# Mutating a nanobody against an archaeal N-acetyltransferase

A histidine on a helix marked the site on this target, an archaeal N-acetyltransferase. Beside it lay a nonpolar patch formed by strand and loop residues. All structures and effects described here were computed, and none came from a binding experiment.

Target sequence: MNLNWVIGLAPKDLDPLWSQAVIDLFMTETKEKYLTSTLRSLPVEPWAANLFLVDGTGPENLQGLMWTSKLSPEIIRVVAFVIRSELQGNGWGSQCWGHFVTAAKQSGFSMVQLEVRSENTRAIEFYKRRGLEVITQIKGYYKSGLGLMMRGPI

Starting nanobody: EVQLVESGGGVVQPGGSLRLSCAASGSISDNYAMAWYRQAPGKQRELVALITSGLRAFSADSVKGRFTISRVNAKDTVYLQMNSLRPEDTALYYCYMYQIRGDTSEHYWGQGTLVTVSS

Co-folded model of the target and the binder:
Amino acid sequence: MNLNWVIGLAPKDLDPLWSQAVIDLFMTETKEKYLTSTLRSLPVEPWAANLFLVDGTGPENLQGLMWTSKLSPEIIRVVAFVIRSELQGNGWGSQCWGHFVTAAKQSGFSMVQLEVRSENTRAIEFYKRRGLEVITQIKGYYKSGLGLMMRGPI
Amino acid sequence: EVQLVESGGGVVQPGGSLRLSCAASGSISDNYAMAWYRQAPGKQRELVALITSGLRAFSADSVKGRFTISRVNAKDTVYLQMNSLRPEDTALYYCYMYQIRGDTSEHYWGQGTLVTVSS
């Protein structure tokens, strides 16, 4: 296994094979079904911290990704942050976060924001350790009913 | 380590063109992005254009259709072709590079090259 975080593609730049790989990753890990058109319309622009976790060079080797978007001049939003479950707990998320924070700071952002399901205690703990706090609850955002909006400095 | 050297700035009339270049040298990974940022007096530094090692290019809305970033595959040099220049394009233009090596990321800035658009 030769896993690396690489600078990946924005949704609108995916070819059909990469689109399918991302759709499959989201279905497997988050149960979110995407059509290709819906995926390509996500509000993620090309930039240096669109990050893909890959084992090799082709889309069949996609193991995780992070996509972000500008929420305001100072706040960047994590749109998607997915790593295959069998790879979690091995530091890949922490490594991605480090790359992302460095790039975001260089681009002038000072805060990060995201949404997470209230029952996803592992993700909530991960974000709390990185300085994010729950700032509000979001009813109806997820099928489970309760989402959390988290924000913190970077 | 990577060093970035910009060139091609100068004074030009509105409607004119300039081509900026940024040569990267040193320990360059296969996993990078290069970009042009600009900063006008009293303004925050803003992204102008970006290209990845996978040859995907992006231009900011303010320069879309007028500025094009490109790269020569055999060289670690990026170009910014600037057409239909306007006085509001006057700024110090910086080359920027972001690269990933294993579990680390590296960021580099050039010294900047001045572009002045005035009649």

Numbering runs sequentially along each chain, without an antibody scheme. The binder's CDR3 lay along the target helix bearing that histidine, His99. CDR1 met the target strand from Trp5 to Ile7, and CDR2 reached the target's Leu9, Asp13, Pro46 and Trp47. Each variant was made from the best design so far, and its mutations were carried forward only if it improved on that design.

1. Y98F and S105R changed CDR3. Tyr98 had packed against target Ile7, Ala48 and Ala103 and hydrogen-bonded to the His99 backbone, while Ser105 had grazed target His99 and Thr102. The pair was predicted to be deleterious. No reliable pose emerged, and the effects of removing the hydroxyl and adding a charge could not be separated.

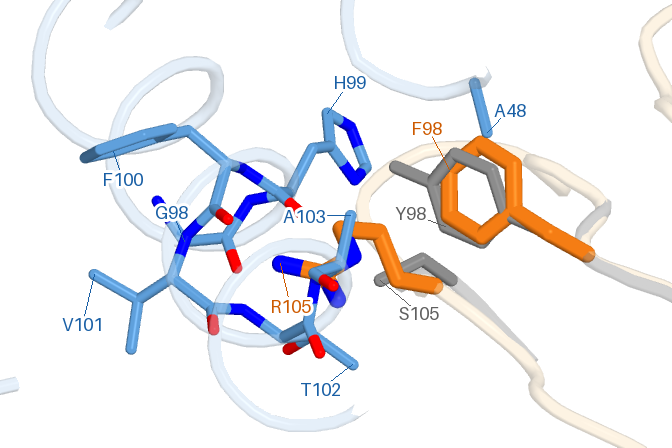
Y98F and S105R overlaid on the earlier pose near target Ala48, His99 and Thr102, with old side chains gray, new ones orange and target residues blue. Here and below, any dashes link polar atoms that lie close in one sampled model; the text counts only contacts that most of the models share.

2. I100V shortened a CDR3 residue that had rested on target His99. Predicted binding was weaker. The binder could not be placed with confidence, but isoleucine's extra carbon may have helped it reach the histidine ring.

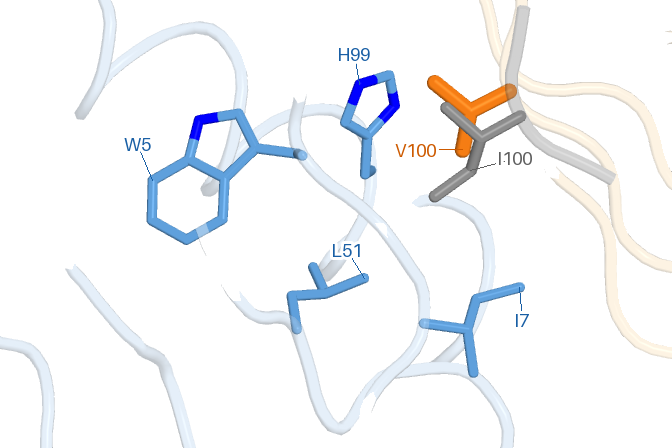
I100V with target Trp5, Ile7, Leu51 and His99.

3. Y96D and Y98A replaced two CDR3 tyrosines, the first lightly touching target Gln106 and the second lying among target Ile7, Ala48 and Ala103. Together they were predicted to be damaging. The pose was uncertain. Alanine may have left the nonpolar patch uncovered, though the new aspartate could also have contributed.

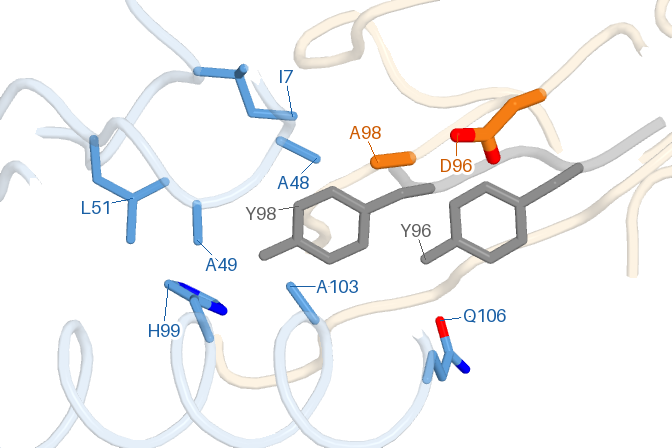
Y96D and Y98A with target Ile7, Ala48, Ala103 and Gln106.

4. A33W put the largest side chain where a CDR1 methyl group had met target Ile7. This mutation was predicted to be deleterious and gave no dependable pose. The rigid indole was perhaps too bulky for the space beside the strand.

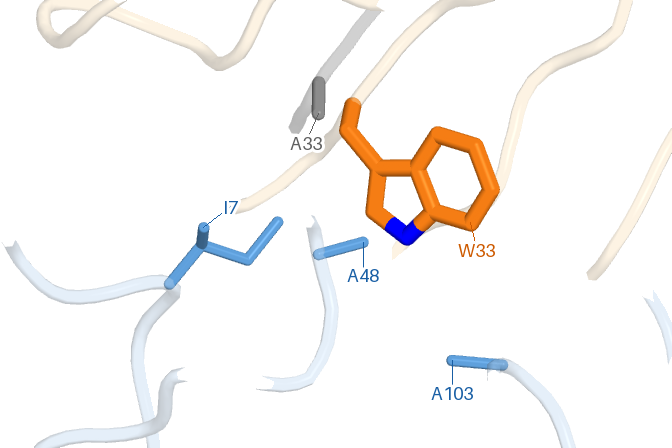
A33W with target Ile7, Ala48 and Ala103.

5. N31V replaced the CDR1 asparagine that had hydrogen-bonded to the backbone of target Trp5 and Ile7 and leaned on Val6. The variant had weaker predicted binding and no settled pose. Valine's side chain cannot form hydrogen bonds, so it probably suited the exposed strand backbone less well than an amide.

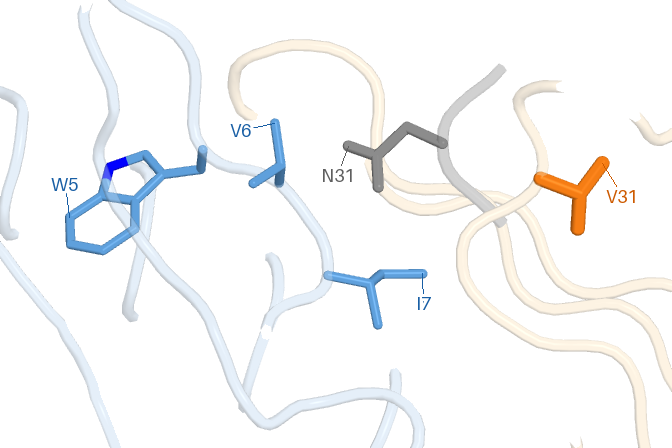
N31V overlaid on the earlier pose beside target Trp5, Val6 and Ile7.

6. Y98H and S105Y changed the ring lying on target Ile7, Ala48 and Ala103, and the serine skimming target His99 and Thr102. The combination was predicted to be damaging. Its contacts could not be assigned. A smaller, more polar ring on the nonpolar patch was one possible cause, and added bulk beside the helix another.

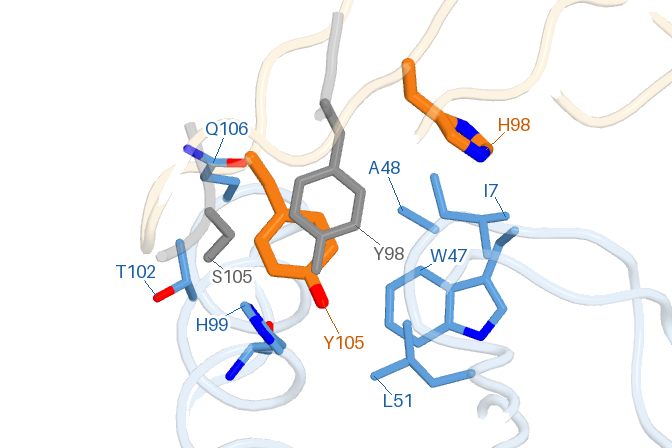
Y98H and S105Y with target Ile7, Ala48, His99 and Thr102.

7. A33Y enlarged the alanine on target Ile7, and G102K gave a side chain to a CDR3 glycine that had only brushed target Gln95 and His99. Predicted binding was weaker, with no trustworthy pose. Tyrosine may have crowded the strand, or lysine may have hindered a loop shape that glycine allowed.

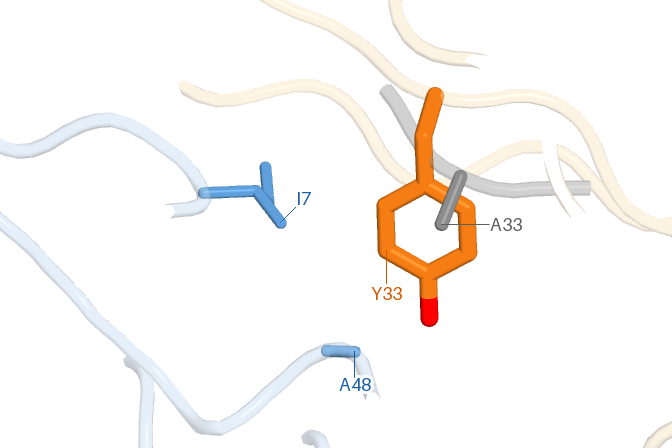
A33Y with target Ile7 and Ala48.

8. L50R and Y98R replaced the CDR2 leucine against target Trp47 and the tyrosine against target Ile7, Ala48 and Ala103. The two arginines were predicted to be deleterious. The model left the pose unresolved, but burying charge against these largely nonpolar surfaces was a plausible cost.

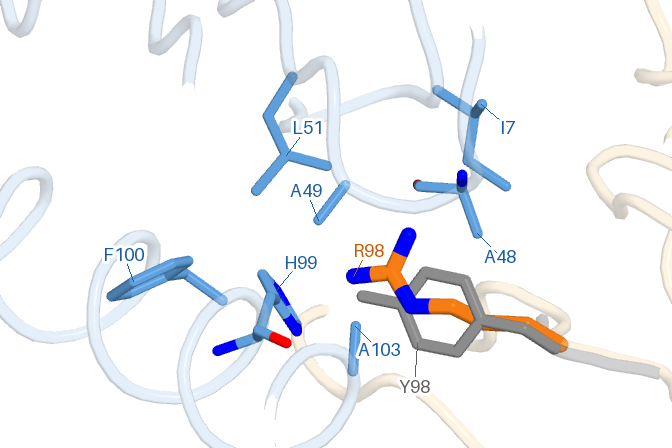
Y98R overlaid on the earlier pose among target Ile7, Ala48, Leu51 and His99.

9. Y98W exchanged the same tyrosine, with its packing and its hydrogen bond to the target His99 backbone, for tryptophan. It was predicted to be highly beneficial, and the variant became the best design so far. Trp98 lost the hydrogen bond but kept the packing and extended it to target Ala49, Leu51 and His99. Elsewhere, binder Leu47 met target Trp47, and binder His107 hydrogen-bonded to target Thr102. Broader nonpolar coverage apparently outweighed the lost bond.

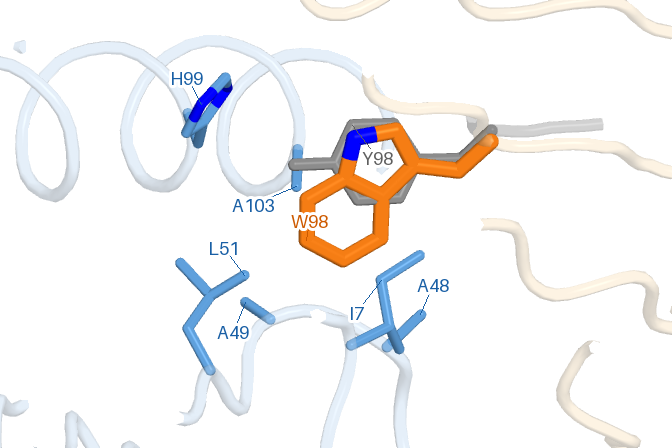
Y98W with target Ile7, Ala48, Ala49, Leu51, His99 and Ala103.

10. Y32F altered a CDR1 residue at the fringe of target Ile7, and D103E lengthened a CDR3 aspartate lying against target Gln95. The pair was predicted to be neutral and was not kept. Both contacts persisted, as seemed reasonable for such conservative substitutions.

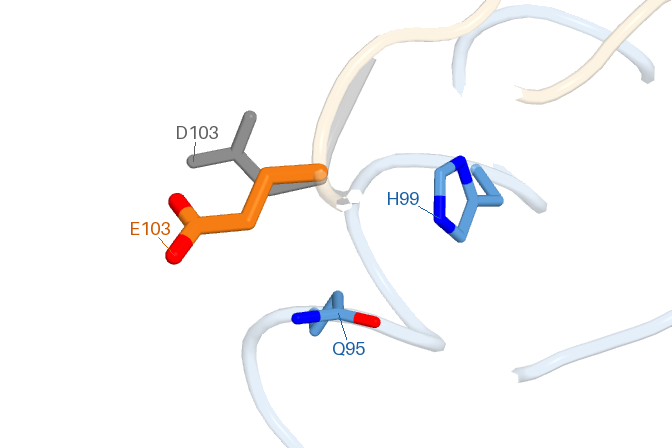
D103E with target Gln95 and His99.

11. H107A removed a CDR3 ring that had hydrogen-bonded to target Thr102 and packed against Thr102, Ala103 and Gln106. Predicted binding was much weaker. Alanine reached only Gln106, and binder Ala33 lost its contact with target Ile7. In this design, with Ala33 and Trp98, the histidine probably helped seat the binder on the helix.

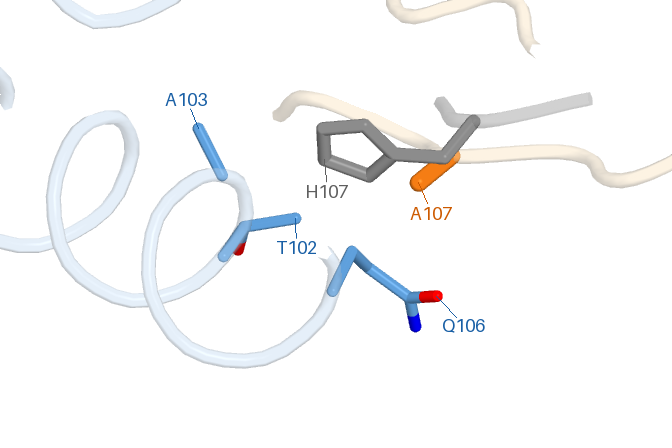
H107A with target Thr102, Ala103 and Gln106.

12. H107G removed the entire side chain that had spanned target Thr102, Ala103 and Gln106. It was predicted to be severely damaging. The glycine backbone hydrogen-bonded to Gln106, and binder Ser105 gained packing against target His99. Binder Trp98 picked up target Thr102 but lost Ala49 and Leu51, suggesting that the indole had shifted partly off the nonpolar patch.

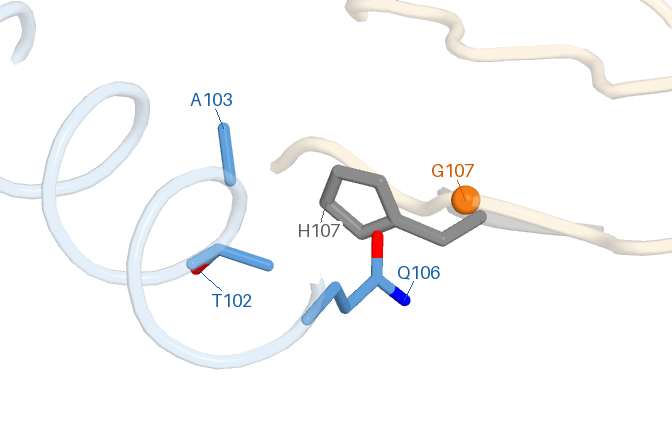
H107G with target Thr102, Ala103 and Gln106.

13. A33L extended the alanine on target Ile7, and D103S removed the charge from the residue on target Gln95. The pair was predicted to be advantageous and was carried forward with Trp98. Both residues kept their partners, while binder Tyr37 gained a hydrogen bond to target Ser107 and binder Tyr96 packed against target Gln106. Leucine may have fitted Ile7 where rigid rings had not, although neither mutation was tested alone.

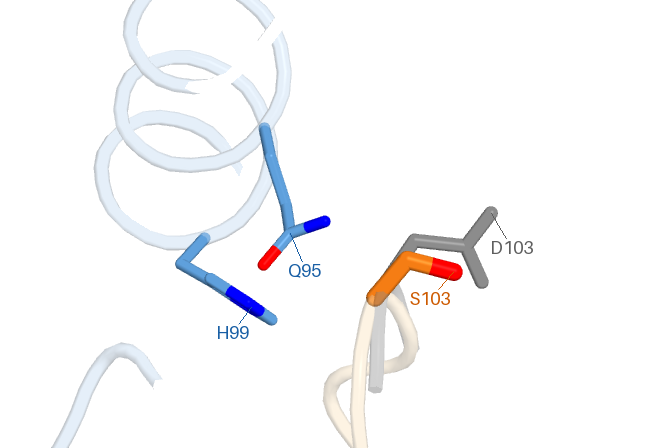
D103S with target Gln95 and His99.

14. W98L replaced the indole then covering target Ile7, Ala49, Leu51, His99 and Ala103, and I100N made the neighboring contact with His99 polar. Predicted binding was far weaker. No credible pose was found, but both mutations reduced the nonpolar surface available around His99, which was a likely cause.

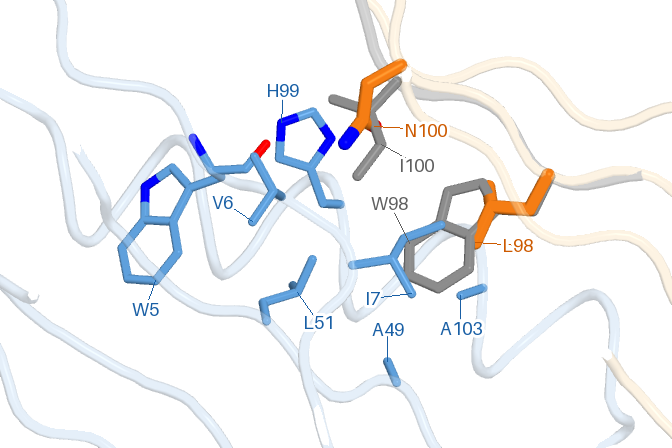
W98L and I100N overlaid on the earlier pose near target Ile7, Leu51 and His99.

15. W98F shrank the ring on target Ile7, Ala49, Leu51, His99 and Ala103, and H107A trimmed the histidine on target Thr102, Ala103 and Gln106. This combination was predicted to be beneficial, giving a new best design so far. Phe98 contacted target Ile7, Ala48, His99, Thr102 and Ala103, and Ala107 retained Gln106. Binder Tyr96 moved from target Gln106 to Ala48, and binder Gln44 and Ser105 packed against target Pro73 and His99, respectively. Binder Tyr37 lost its hydrogen bond, and binder Leu50 left target Trp47. Since H107A had been damaging earlier, its effect apparently depended on the surrounding residues, with Phe98 perhaps covering some of the vacated helix.

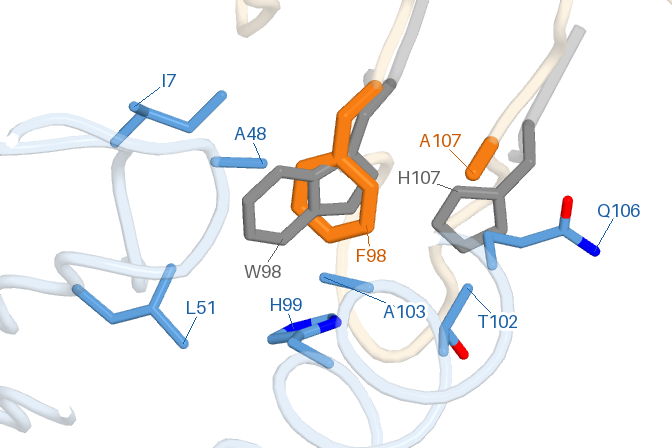
W98F and H107A with target Ile7, Ala48, His99, Thr102 and Gln106.

16. F58Y added a hydroxyl to a CDR2 ring that by then scarcely reached target Asp13, and A107H restored histidine where alanine had touched target Gln106. The result was weaker predicted binding. Tyr58 met target Pro46, and His107 hydrogen-bonded to Gln106 without regaining Thr102 or Ala103. Among other shifts, binder Trp109 lost its bond to the Gln106 backbone, binder Gln44 left target Pro73, and binder Lys64 approached the like-charged target Lys12. These costs may have outweighed the new contacts.

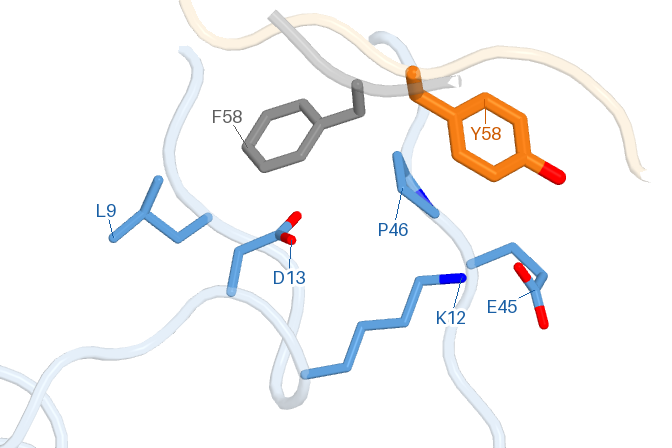
F58Y with target Leu9, Lys12, Asp13 and Pro46.

17. L33K replaced the leucine on target Ile7, and S105G removed a serine that now packed against and hydrogen-bonded to target His99. The pair was predicted to be strongly deleterious. Without a reliable pose, the cause could have been charge beside Ile7, loss of the serine's bond, or a more flexible loop.

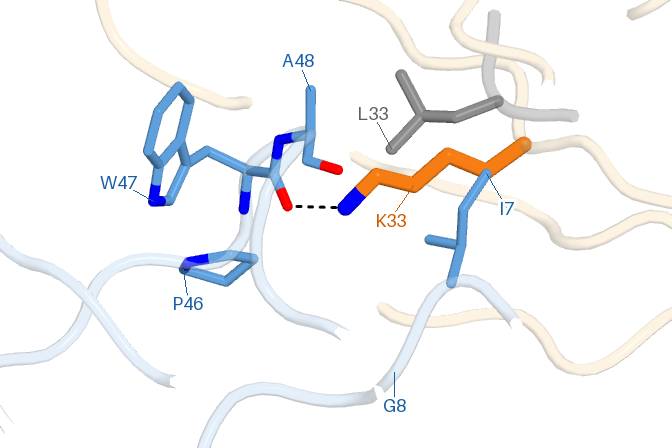
L33K with target Ile7, Pro46, Trp47 and Ala48.

18. Y32I and F58K replaced two rings in only glancing contact with target Ile7 and Asp13, respectively. They were predicted to be tolerated, without improvement, and were not kept. Ile32 remained marginal, while Lys58 formed a salt bridge with Asp13. Such a bridge may do little more than repay the cost of taking water away from its charges.

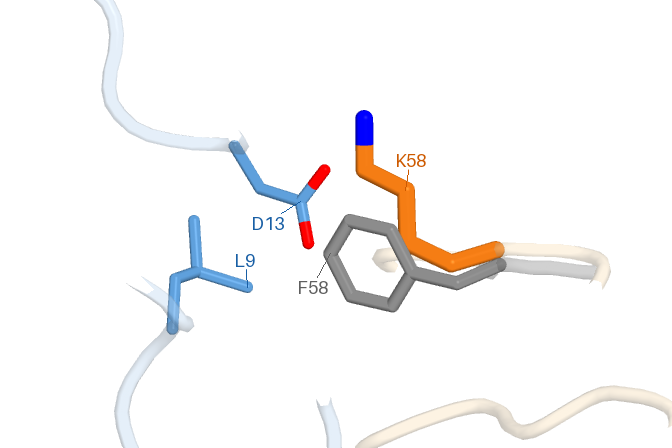
F58K with target Leu9 and Asp13.

The best design overall was variant 15, which differed from the start by A33L, Y98F, D103S and H107A. Its predicted binding was much stronger than the starting nanobody's, and its interface was modelled with confidence.

Final nanobody: EVQLVESGGGVVQPGGSLRLSCAASGSISDNYLMAWYRQAPGKQRELVALITSGLRAFSADSVKGRFTISRVNAKDTVYLQMNSLRPEDTALYYCYMFQIRGSTSEAYWGQGTLVTVSS

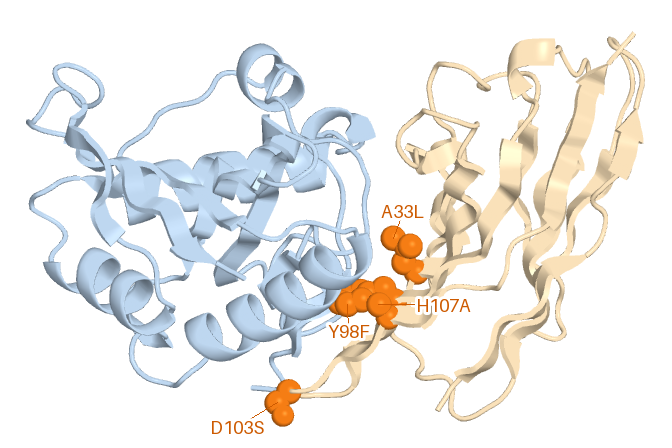
The final complex, with the target pale blue, the binder pale orange and side chains that differ from the start as orange spheres.

Against this target, the predictions favored a large, nonpolar aromatic ring at binder position 98, between target Ile7, Ala48, His99 and Ala103. Tryptophan helped on its own, whereas phenylalanine was favored only in a design also carrying Leu33, Ser103 and Ala107. Positions 98 and 107 seemed best chosen together, with histidine accompanying tryptophan and alanine accompanying phenylalanine.

Around that ring, the predictions favored binder Asn31 for hydrogen bonding to the target strand, an aliphatic residue at 33 against target Ile7, and Ile100 against target His99. The best design also kept the small Gly102 and Ser105 beside that histidine. Variants with aromatic rings or lysine at 33, or with small, aliphatic or strongly polar residues at 98, were disfavored, although most carried a second mutation. Changes at the peripheral binder positions 32 and 58 brought no predicted gain, even when they added a salt bridge.